Tuning an antibody against the ATP synthase epsilon subunit

The target is the epsilon subunit of ATP synthase F1 from the Patescibacteria group, and the binder is an antibody Fv with a heavy chain (HC) and a light chain (LC).

Target sequence: MQINIVKVHGILWSGEADSVTVPAVEGELTVLPHHVPLVTALNHGRLVVKKDSKEIFTHDVDGGVLEVTEKSVTMLL

Starting design: VH: QVQLVQSGAEVRKPGASVKVSCKASGDTLSRKSISWVRQAPGQGLEWMGGILSLFGLINYAQAFQGRVTITANESTSTAYMELSSLRSEDTAIYYCARNQYGQLPFLYWGAGTLVTVSS VL: DIQMTQSPSTLSASIGDRVTITCRASEGISNDLAWYQQKPGKAPKLLIYKASTLQSGAPSRFSGSGSGTDFTLTISSLQPDDFATYYCQQYKSDALTFGGGTKLEIK

A model of the two together, with the target as the first chain:
């Protein structure tokens, strides 16, 4: 599963991962491979990317947008 | 070792345009942004705008909106800044700068390109 | 745009002095602040990011502190190599802005 975590002036993190957990406005959301397409806003909270049962990237989010497609998961923060 | 190599000094008349290039060597532009920062003689630093071309993200400082165009060619690892409708106060050193992966402040800087605007 | 106000604009100090330079943001920027050193005829050099994290290769006499709107750069014992102009820069917003600079002169 391709993850892209970006701001308009740079990439914070990008790579392959097994899951990402985000503070969506509807509540905490964990995106797994083959998740249905989705667009949602992000709240304040903690973003966690996991691969091989390890947290490989974490970030404190202060808003943003999550986009899930069939090919990738992108967060504009 | 990343190096940002800028094009040479330019002289222009008021009303003309100038295009400055910034080539990244030792690394690619993908997954990194390129920003342009200028400094007039004896003055401070002024961010003009930046591009993260992999995601089609371009942002311009309000003061330059409508006069600046920033582009990139990922196959040549080169970014460009074009400033139009030049005035004498646009005389400055123009730097390109790049963040490091995973951090957003500018770690890598070009040596600068002097653009002189005079009649 | 977030305005960054640096003070003082010029500072004179002696070798060995403890030097403090301040930077104020017009609105909260959390810890999304960098400090740069620039010597005459050279490009700026990143010293500190995330308000307090020393960039690899920067001398340990440099430290940064603050969050929100008020930030400081401190040189614990001024050295001859520290003669330069210092700039703060916020990267919280998409429109990046620099402070006006502090020129540090050695007495």
């Amino acid at each position: 599963m391709q993850i892209n975590i970006v701001k308009v002036h740079g990439i914070l993190w990008s790579g392959e991962a097994d899951s990402v957990t985000v503070p969506a406005v509807e509540g905490e959301l964990t995106v797994l491979p083959h998740h249905v397409p989705l667009v949602t806003a992000l709240n304040h909270g903690r973003l966690v990317v996991k691969k091989d049962s390890k947290e490989i990237f974490t970030h404190d989010v202060d808003g943003g947008v999550l986009e899930v497609t069939e090919k990738s998961v992108t967060m504009l923060l | 070792q990343v190096q940002l190599v800028q094009s040479g000094a330019e002289v222009r008349k008021p009303g003309a345009s100038v295009k400055v290039s910034c080539k990244a060597s030792g690394d690619t532009l993908s997954r990194k942004s390129i920003s342009w920062v200028r400094q007039a003689p004896g003055q401070g630093l002024e961010w003009m705008g930046g591009i993260l071309s992999l995601f089609g993200l371009i942002n311009y400082a309000q003061a330059f909106q409508g006069r600046v165009t920033i582009t990139a060619n990922e196959s040549t690892s080169t970014a460009y800044m074009e400033l139009s409708s030049l005035r004498s106060e646009d005389t400055a050193i123009y730097y390109c700068a790049r963040n490091q992966y995973g951090q957003l402040p500018f770690l890598y800087w070009g040596a600068g390109t002097l653009v002189t605007v005079s009649s | 745009d977030i305005q960054m106000t640096q003070s003082p604009s010029t500072l004179s100090a002696s070798i060995g002095d403890r030097v403090t330079i301040t930077c104020r943001a017009s609105e909260g920027i959390s810890n999304d602040l960098a400090w740069y050193q620039q010597k005459p005829g050279k490009a700026p050099k990143l010293l500190i990011y995330k308000a307090s994290t020393l960039q690899s290769g920067a001398p340990s006499r440099f430290s940064g502190s603050g969050s929100g709107t008020d930030f400081t750069l401190t040189i614990s014992s001024l050295q001859p190599d520290d003669f330069a102009t210092y700039y703060c820069q916020q990267y919280k917003s998409d429109a990046l802005t620099f402070g006006g600079g502090t020129k540090l002169e050695i007495k």

The site centers on target residues N4 to S14, strands joined by a loop at V8 and H9, with D62, T74 and L76 nearby. Numbering runs sequentially along each chain rather than following an antibody scheme. All structures and binding effects here come from computation, not laboratory tests.

Step 1. Problem: What happens to predicted binding with HC K32H, S33A, S35R and Q103E? Solution: It improves. In CDR-H1, A33 still packs against target H9 but gives up serine's hydrogen bond to its backbone, while the longer R35 just reaches H9. Positions 32 and 103 make no steady contact before or after. No single mutation can take the credit, and all four enter the working design.

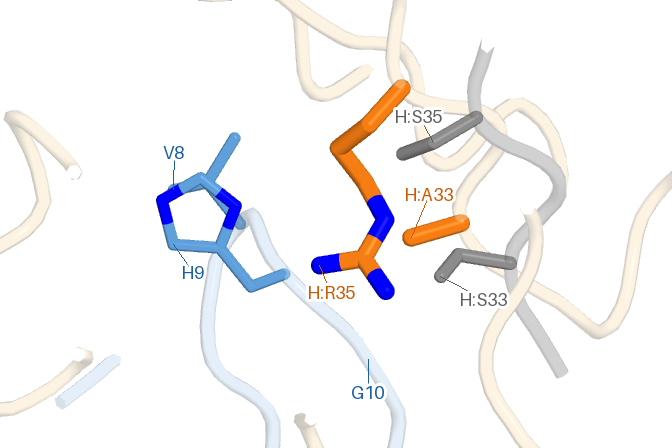
HC S33A and S35R beside target V8, H9 and G10, with old side chains gray, new ones orange and target residues blue. In every panel, a dashed line is a polar contact in that particular model; the text counts only contacts that most of the models share.

Step 2. Problem: Does HC F106L bind more tightly or more loosely than the working design? Solution: Far more loosely, the model predicts, and no reliable pose emerges. F106 has no steady target contact, so its ring may support CDR-H3 from within. F106 stays.

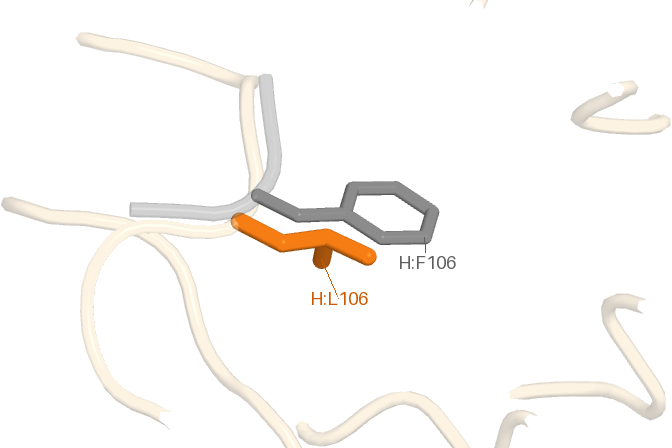
HC F106L, with no target residue close enough to draw.

Step 3. Problem: Is HC L104M deleterious to binding? Solution: Yes, by prediction. Leucine in CDR-H3 nestles against target K7, H9, G10 and L12, whereas methionine keeps only K7 and H9. HC R35 gains a hydrogen bond to target H9, but LC K92 loses its backbone hydrogen bond to target K7. Branched leucine seems the better fit and remains.

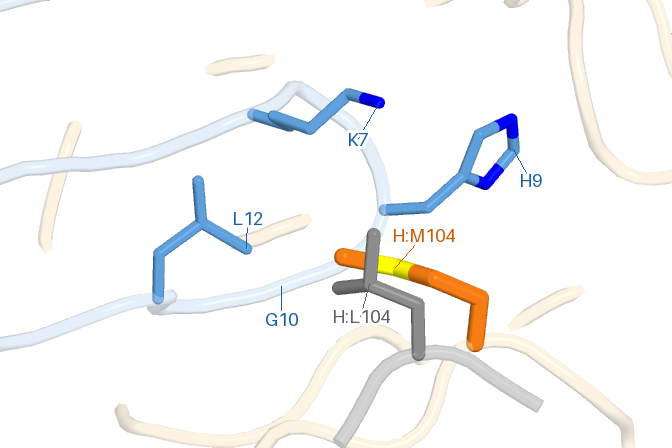
HC L104M with target K7, H9, G10 and L12.

Step 4. Problem: Does HC L29F impair binding? Solution: No, it improves predicted binding. Neither side chain touches the target steadily, but HC R31 now packs on target I11, and HC R35 both packs against and hydrogen-bonds to target H9. The larger ring may settle CDR-H1 into position. F29 is carried forward.

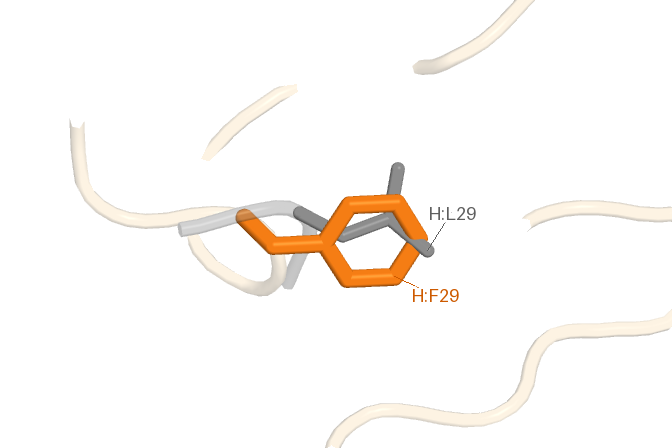
HC L29F, with no target residue in range.

Step 5. Problem: Does HC Y101M reduce the hold on the target? Solution: Yes, the modelled hold is reduced. This CDR-H3 tyrosine lies against target I11 and W13 and hydrogen-bonds to the S14 backbone. Methionine, with neither ring nor hydroxyl, retains only I11, and HC R35 stops packing on target H9. Y101 stays.

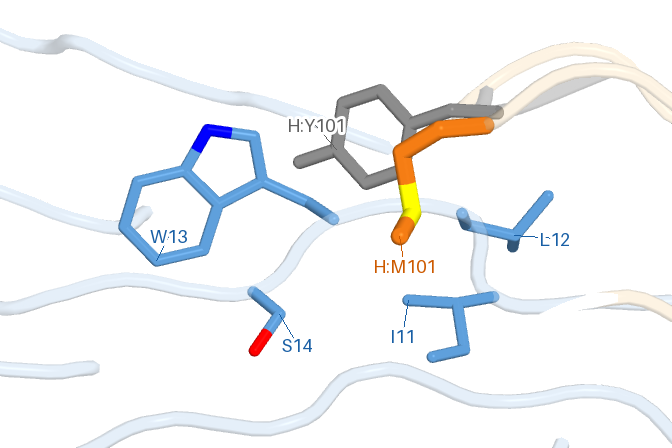
HC Y101M with target I11, L12, W13 and S14.

Step 6. Problem: What happens if we go with HC L107F? Solution: Predicted binding improves. This CDR-H3 position makes no steady target contact either way, yet LC D94 gains a salt bridge to target K7. The effect looks indirect, perhaps a shift in how the chains sit together. F107 joins the working design.

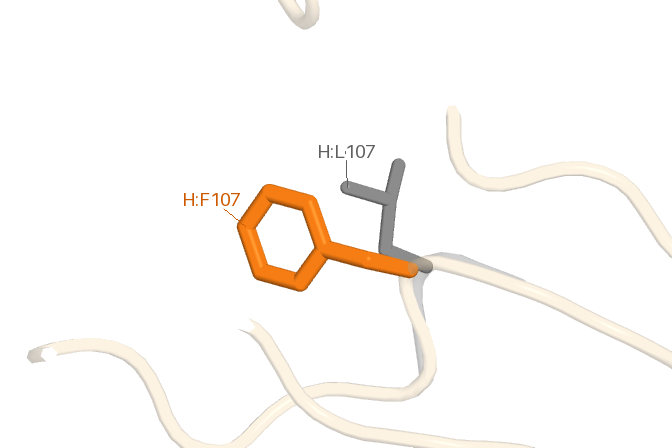
HC L107F, with no target residue near enough to show.

Step 7. Problem: Does HC F55N bind more tightly or more loosely? Solution: More loosely, as modelled. Phenylalanine in CDR-H2 spans target N4, V6, I11 and T74, while asparagine reaches only V6. A small polar side chain probably covers this partly hydrophobic strand surface poorly. F55 remains.

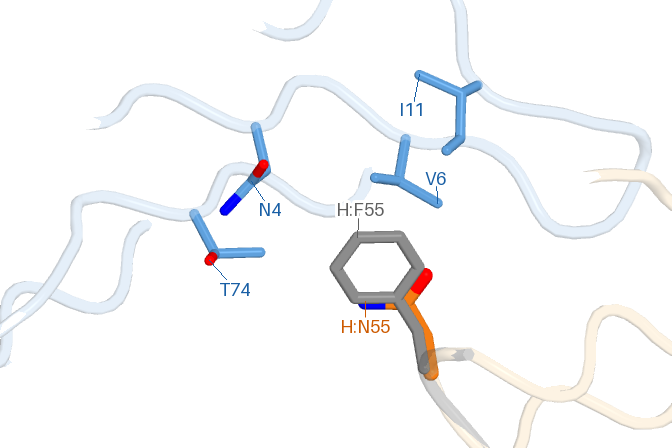
HC F55N with target N4, V6, I11 and T74.

Step 8. Problem: Is HC I58V deleterious? Solution: No, it is predicted to be about neutral. Both CDR-H2 side chains merely graze target V8, so the missing methyl group seems to matter little, although LC K92 loses its backbone hydrogen bond to target K7. We keep I58.

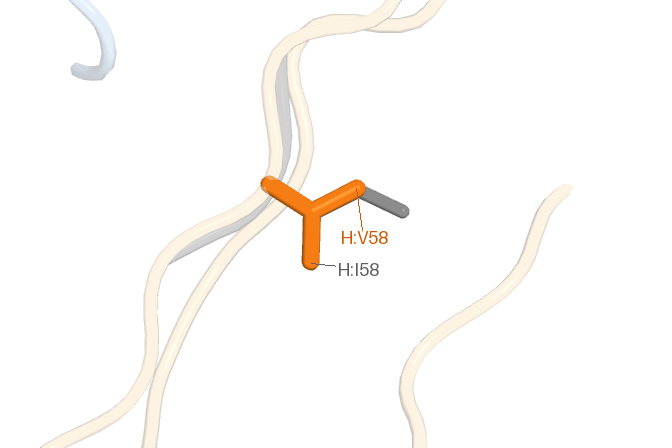
HC I58V, with no target residue close enough to draw.

Step 9. Problem: Do HC R31N, A33S and L57M with LC D94P impair binding? Solution: Yes, predicted binding is badly impaired, with no dependable pose. In the working design, HC R31 engages target I11 and S14, HC A33 touches H9, and HC L57 covers V8 and L76. LC D94 pairs with target K7, touches V8 and makes a backbone hydrogen bond to H9. Proline lacks both its charge and its backbone NH, but blame cannot be assigned individually. None is kept.

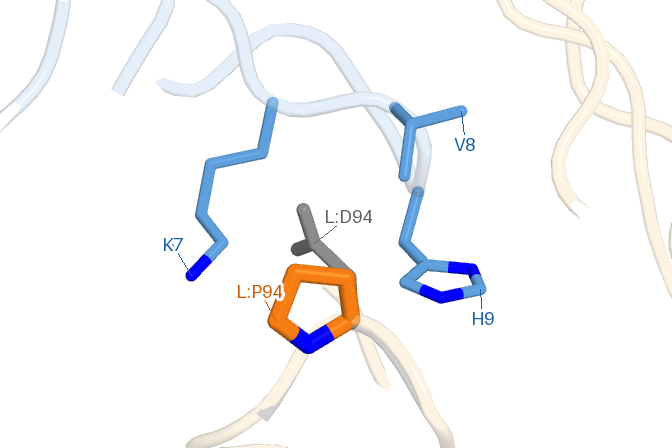
LC D94P laid onto the earlier design's pose, with target K7, V8 and H9.

Step 10. Problem: Does HC L104V loosen the hold? Solution: Yes, the predicted hold is greatly reduced. Valine keeps none of leucine's contacts with target K7, H9, G10 and L12, and HC F55 slips off target T74. Together with methionine's result, this suggests that both reach and shape matter. L104 stays.

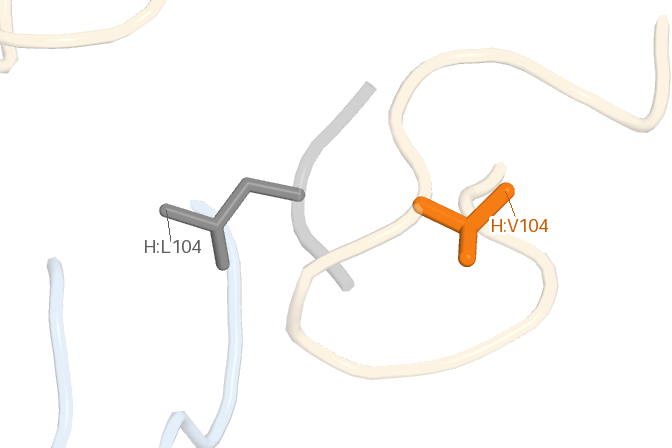
HC L104V, with the old binder laid onto the new pose and no target residue in range.

Step 11. Problem: What happens with HC R35S, F55D and N59L plus LC L96K? Solution: Predicted binding gets much weaker, and the placement becomes uncertain. The mutations replace HC R35 and LC L96 at target H9, HC N59 at V8, and the HC F55 ring over V6 and I11. Putting charges where hydrophobic side chains packed is a plausible cost, though untested alone. The set is dropped.

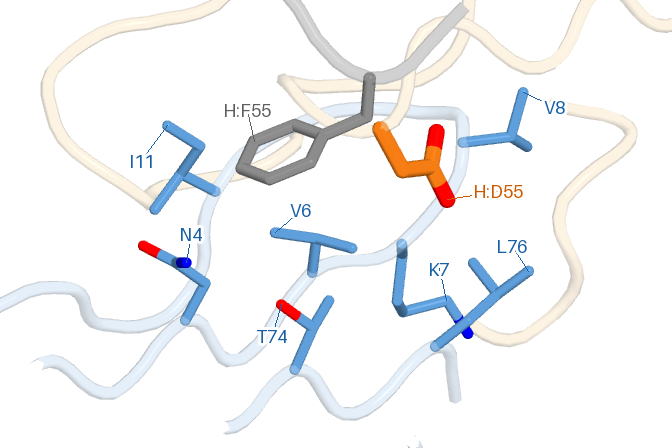
HC F55D laid onto the earlier design's pose, near target N4, V6, I11 and T74.

Step 12. Problem: Does the variant with HC L52W, L57I, Y101V and L104E bind more tightly or more loosely? Solution: Far more loosely by prediction, with no trustworthy pose. Bulk replaces HC L52 against target G10, the branching changes over V8 and L76, the ring facing W13 disappears, and a charge takes the place of HC L104. Any of these could contribute, and none is adopted.

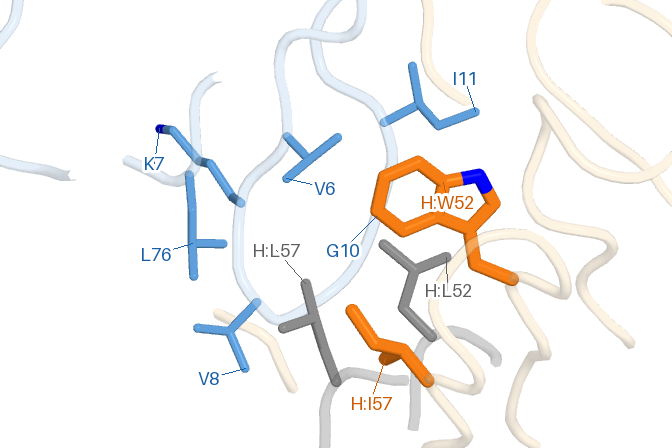
HC L52W and L57I with target V6, V8, G10, I11 and L76.

Step 13. Problem: Is HC F55M deleterious? Solution: Yes, in the model. Methionine holds target V6 and T74 but loses N4 and I11. Since asparagine also falls short, the broad ring probably matters beyond simple hydrophobicity. F55 remains.

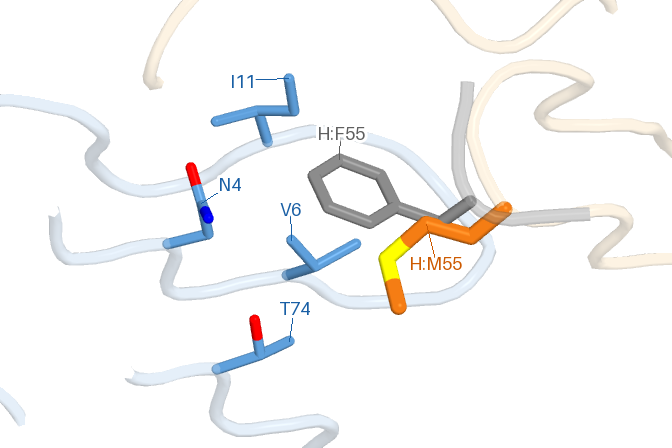
HC F55M with target N4, V6, I11 and T74.

Step 14. Problem: Does HC L52Y impair binding? Solution: Yes, the predicted loss is large, and no convincing pose is found. Leucine in CDR-H2 rests on target G10, where the lack of a side chain allows a close approach. An aromatic ring may be too bulky there, which would also fit the tryptophan in step 12. L52 stays.

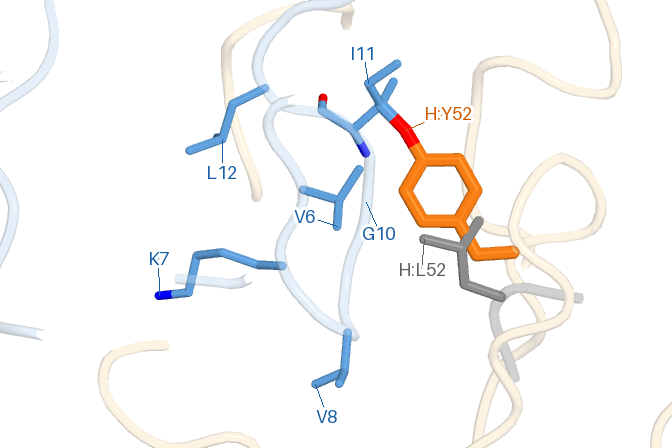
HC L52Y with target V8, G10 and I11.

Step 15. Problem: Does HC E103W reduce the hold? Solution: Yes, sharply in the prediction, leaving the pose unresolved. Glutamate only brushes target I11, so lost contacts explain little. Tryptophan may crowd the interface or distort CDR-H3. We keep E103.

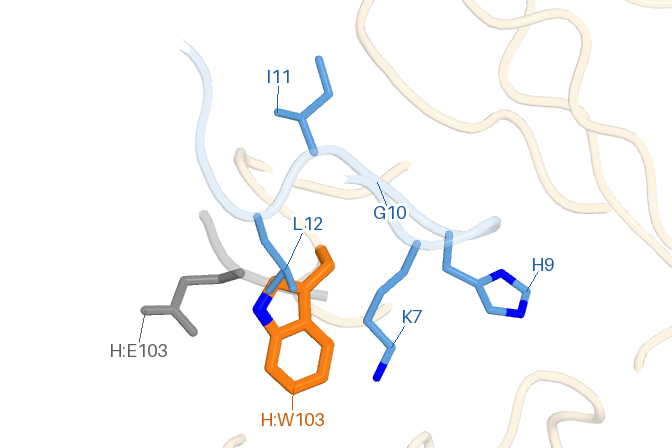
HC E103W with target H9, G10, I11 and L12.

Step 16. Problem: What happens with HC R31P, R35E and G102R plus LC L96A? Solution: Predicted binding gets much weaker. HC P31 loses the hydrogen bond to target S14 and hardly meets I11. HC E35 still hydrogen-bonds to target H9 but no longer packs there, and LC A96 only skims it. HC R102 preserves glycine's backbone bond with target I11, and LC S93 gains one to H9. However, HC Y101 leaves target W13, and LC D94 loses its salt bridge to K7. Hydrogen bonds apparently cannot offset these combined losses, and the set is dropped.

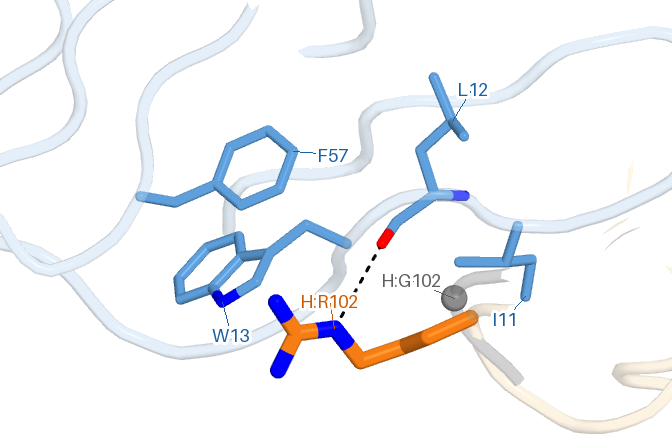
HC G102R with target I11, L12, W13 and F57.

Step 17. Problem: Does HC L57N bind more tightly or more loosely? Solution: More loosely, the model suggests. Leucine in CDR-H2 bridges target V8 and L76, while asparagine keeps only V8, and the salt bridge from LC D94 to target K7 disappears. A polar amide likely suits this greasy patch poorly. L57 remains.

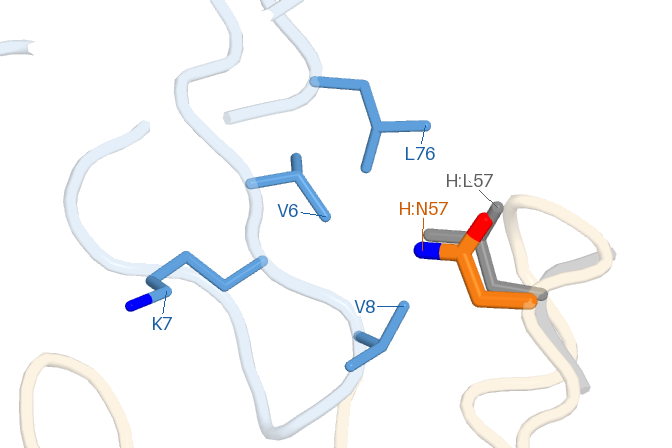
HC L57N with target V6, K7, V8 and L76.

Step 18. Problem: Are HC F55T, N99Q and G102V with LC D94Y deleterious? Solution: Yes, strongly so by prediction, with no reliable pose. The HC F55 ring goes, as does the LC D94 charge facing target K7. HC N99, which lightly touches target H9, G10 and I11, grows longer, and valine may strain HC position 102, whose backbone bonds to I11. The effects cannot be separated, and none is kept.

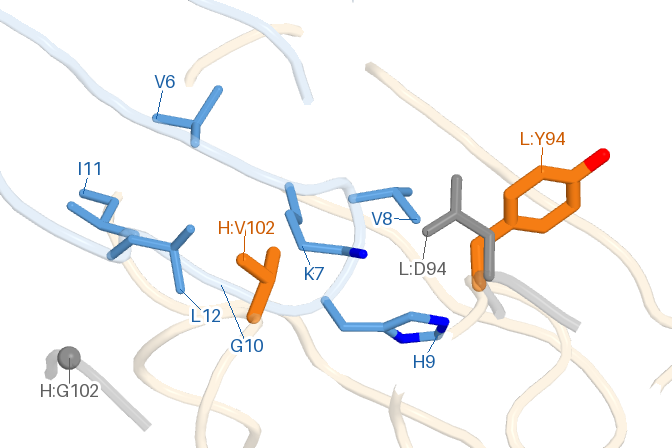
HC G102V and LC D94Y laid onto the earlier design's pose, with target K7, V8, H9 and I11.

The best design is the one from step 6, carrying HC L29F, K32H, S33A, S35R, Q103E and L107F. Its predicted binding is far better than the starting design's, and its interface is modelled with confidence.

Final design: VH: QVQLVQSGAEVRKPGASVKVSCKASGDTFSRHAIRWVRQAPGQGLEWMGGILSLFGLINYAQAFQGRVTITANESTSTAYMELSSLRSEDTAIYYCARNQYGELPFFYWGAGTLVTVSS VL: DIQMTQSPSTLSASIGDRVTITCRASEGISNDLAWYQQKPGKAPKLLIYKASTLQSGAPSRFSGSGSGTDFTLTISSLQPDDFATYYCQQYKSDALTFGGGTKLEIK

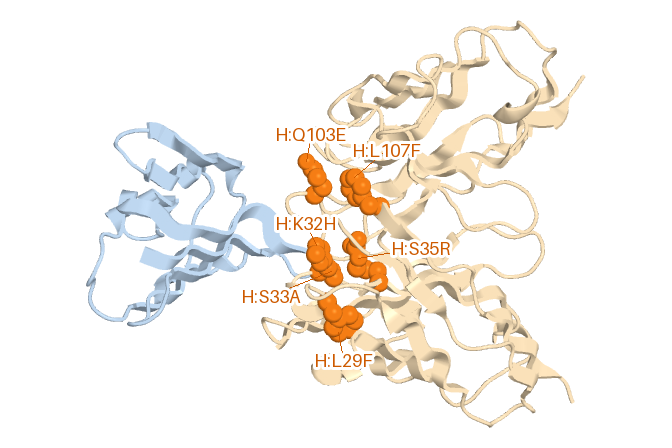
The final complex, with the target pale blue, the binder pale orange and side chains that differ from the start as orange spheres.

So what does this target want? The predictions favor well-fitted hydrophobic side chains: HC F55 across target N4, V6, I11 and T74, HC L57 over V8 and L76, HC L52 against G10, and HC L104 among K7, H9, G10 and L12. They also favor HC Y101, which both packs on target W13 and hydrogen-bonds to S14.

In the preferred model, target H9 is surrounded by HC A33, R35 and W47 and LC L96. Polar links run from LC D94 to target K7, LC K92 to D62, HC R31 to S14 and the HC G102 backbone to I11, though none of these is tested alone. Away from the contacts, the predictions favor phenylalanine at HC 29, 106 and 107.

They disfavor large aromatics at HC 52 and 103, asparagine at HC 55 and 57, valine at HC 104, and flexible methionine in place of the fitted side chains at HC 55, 101 and 104.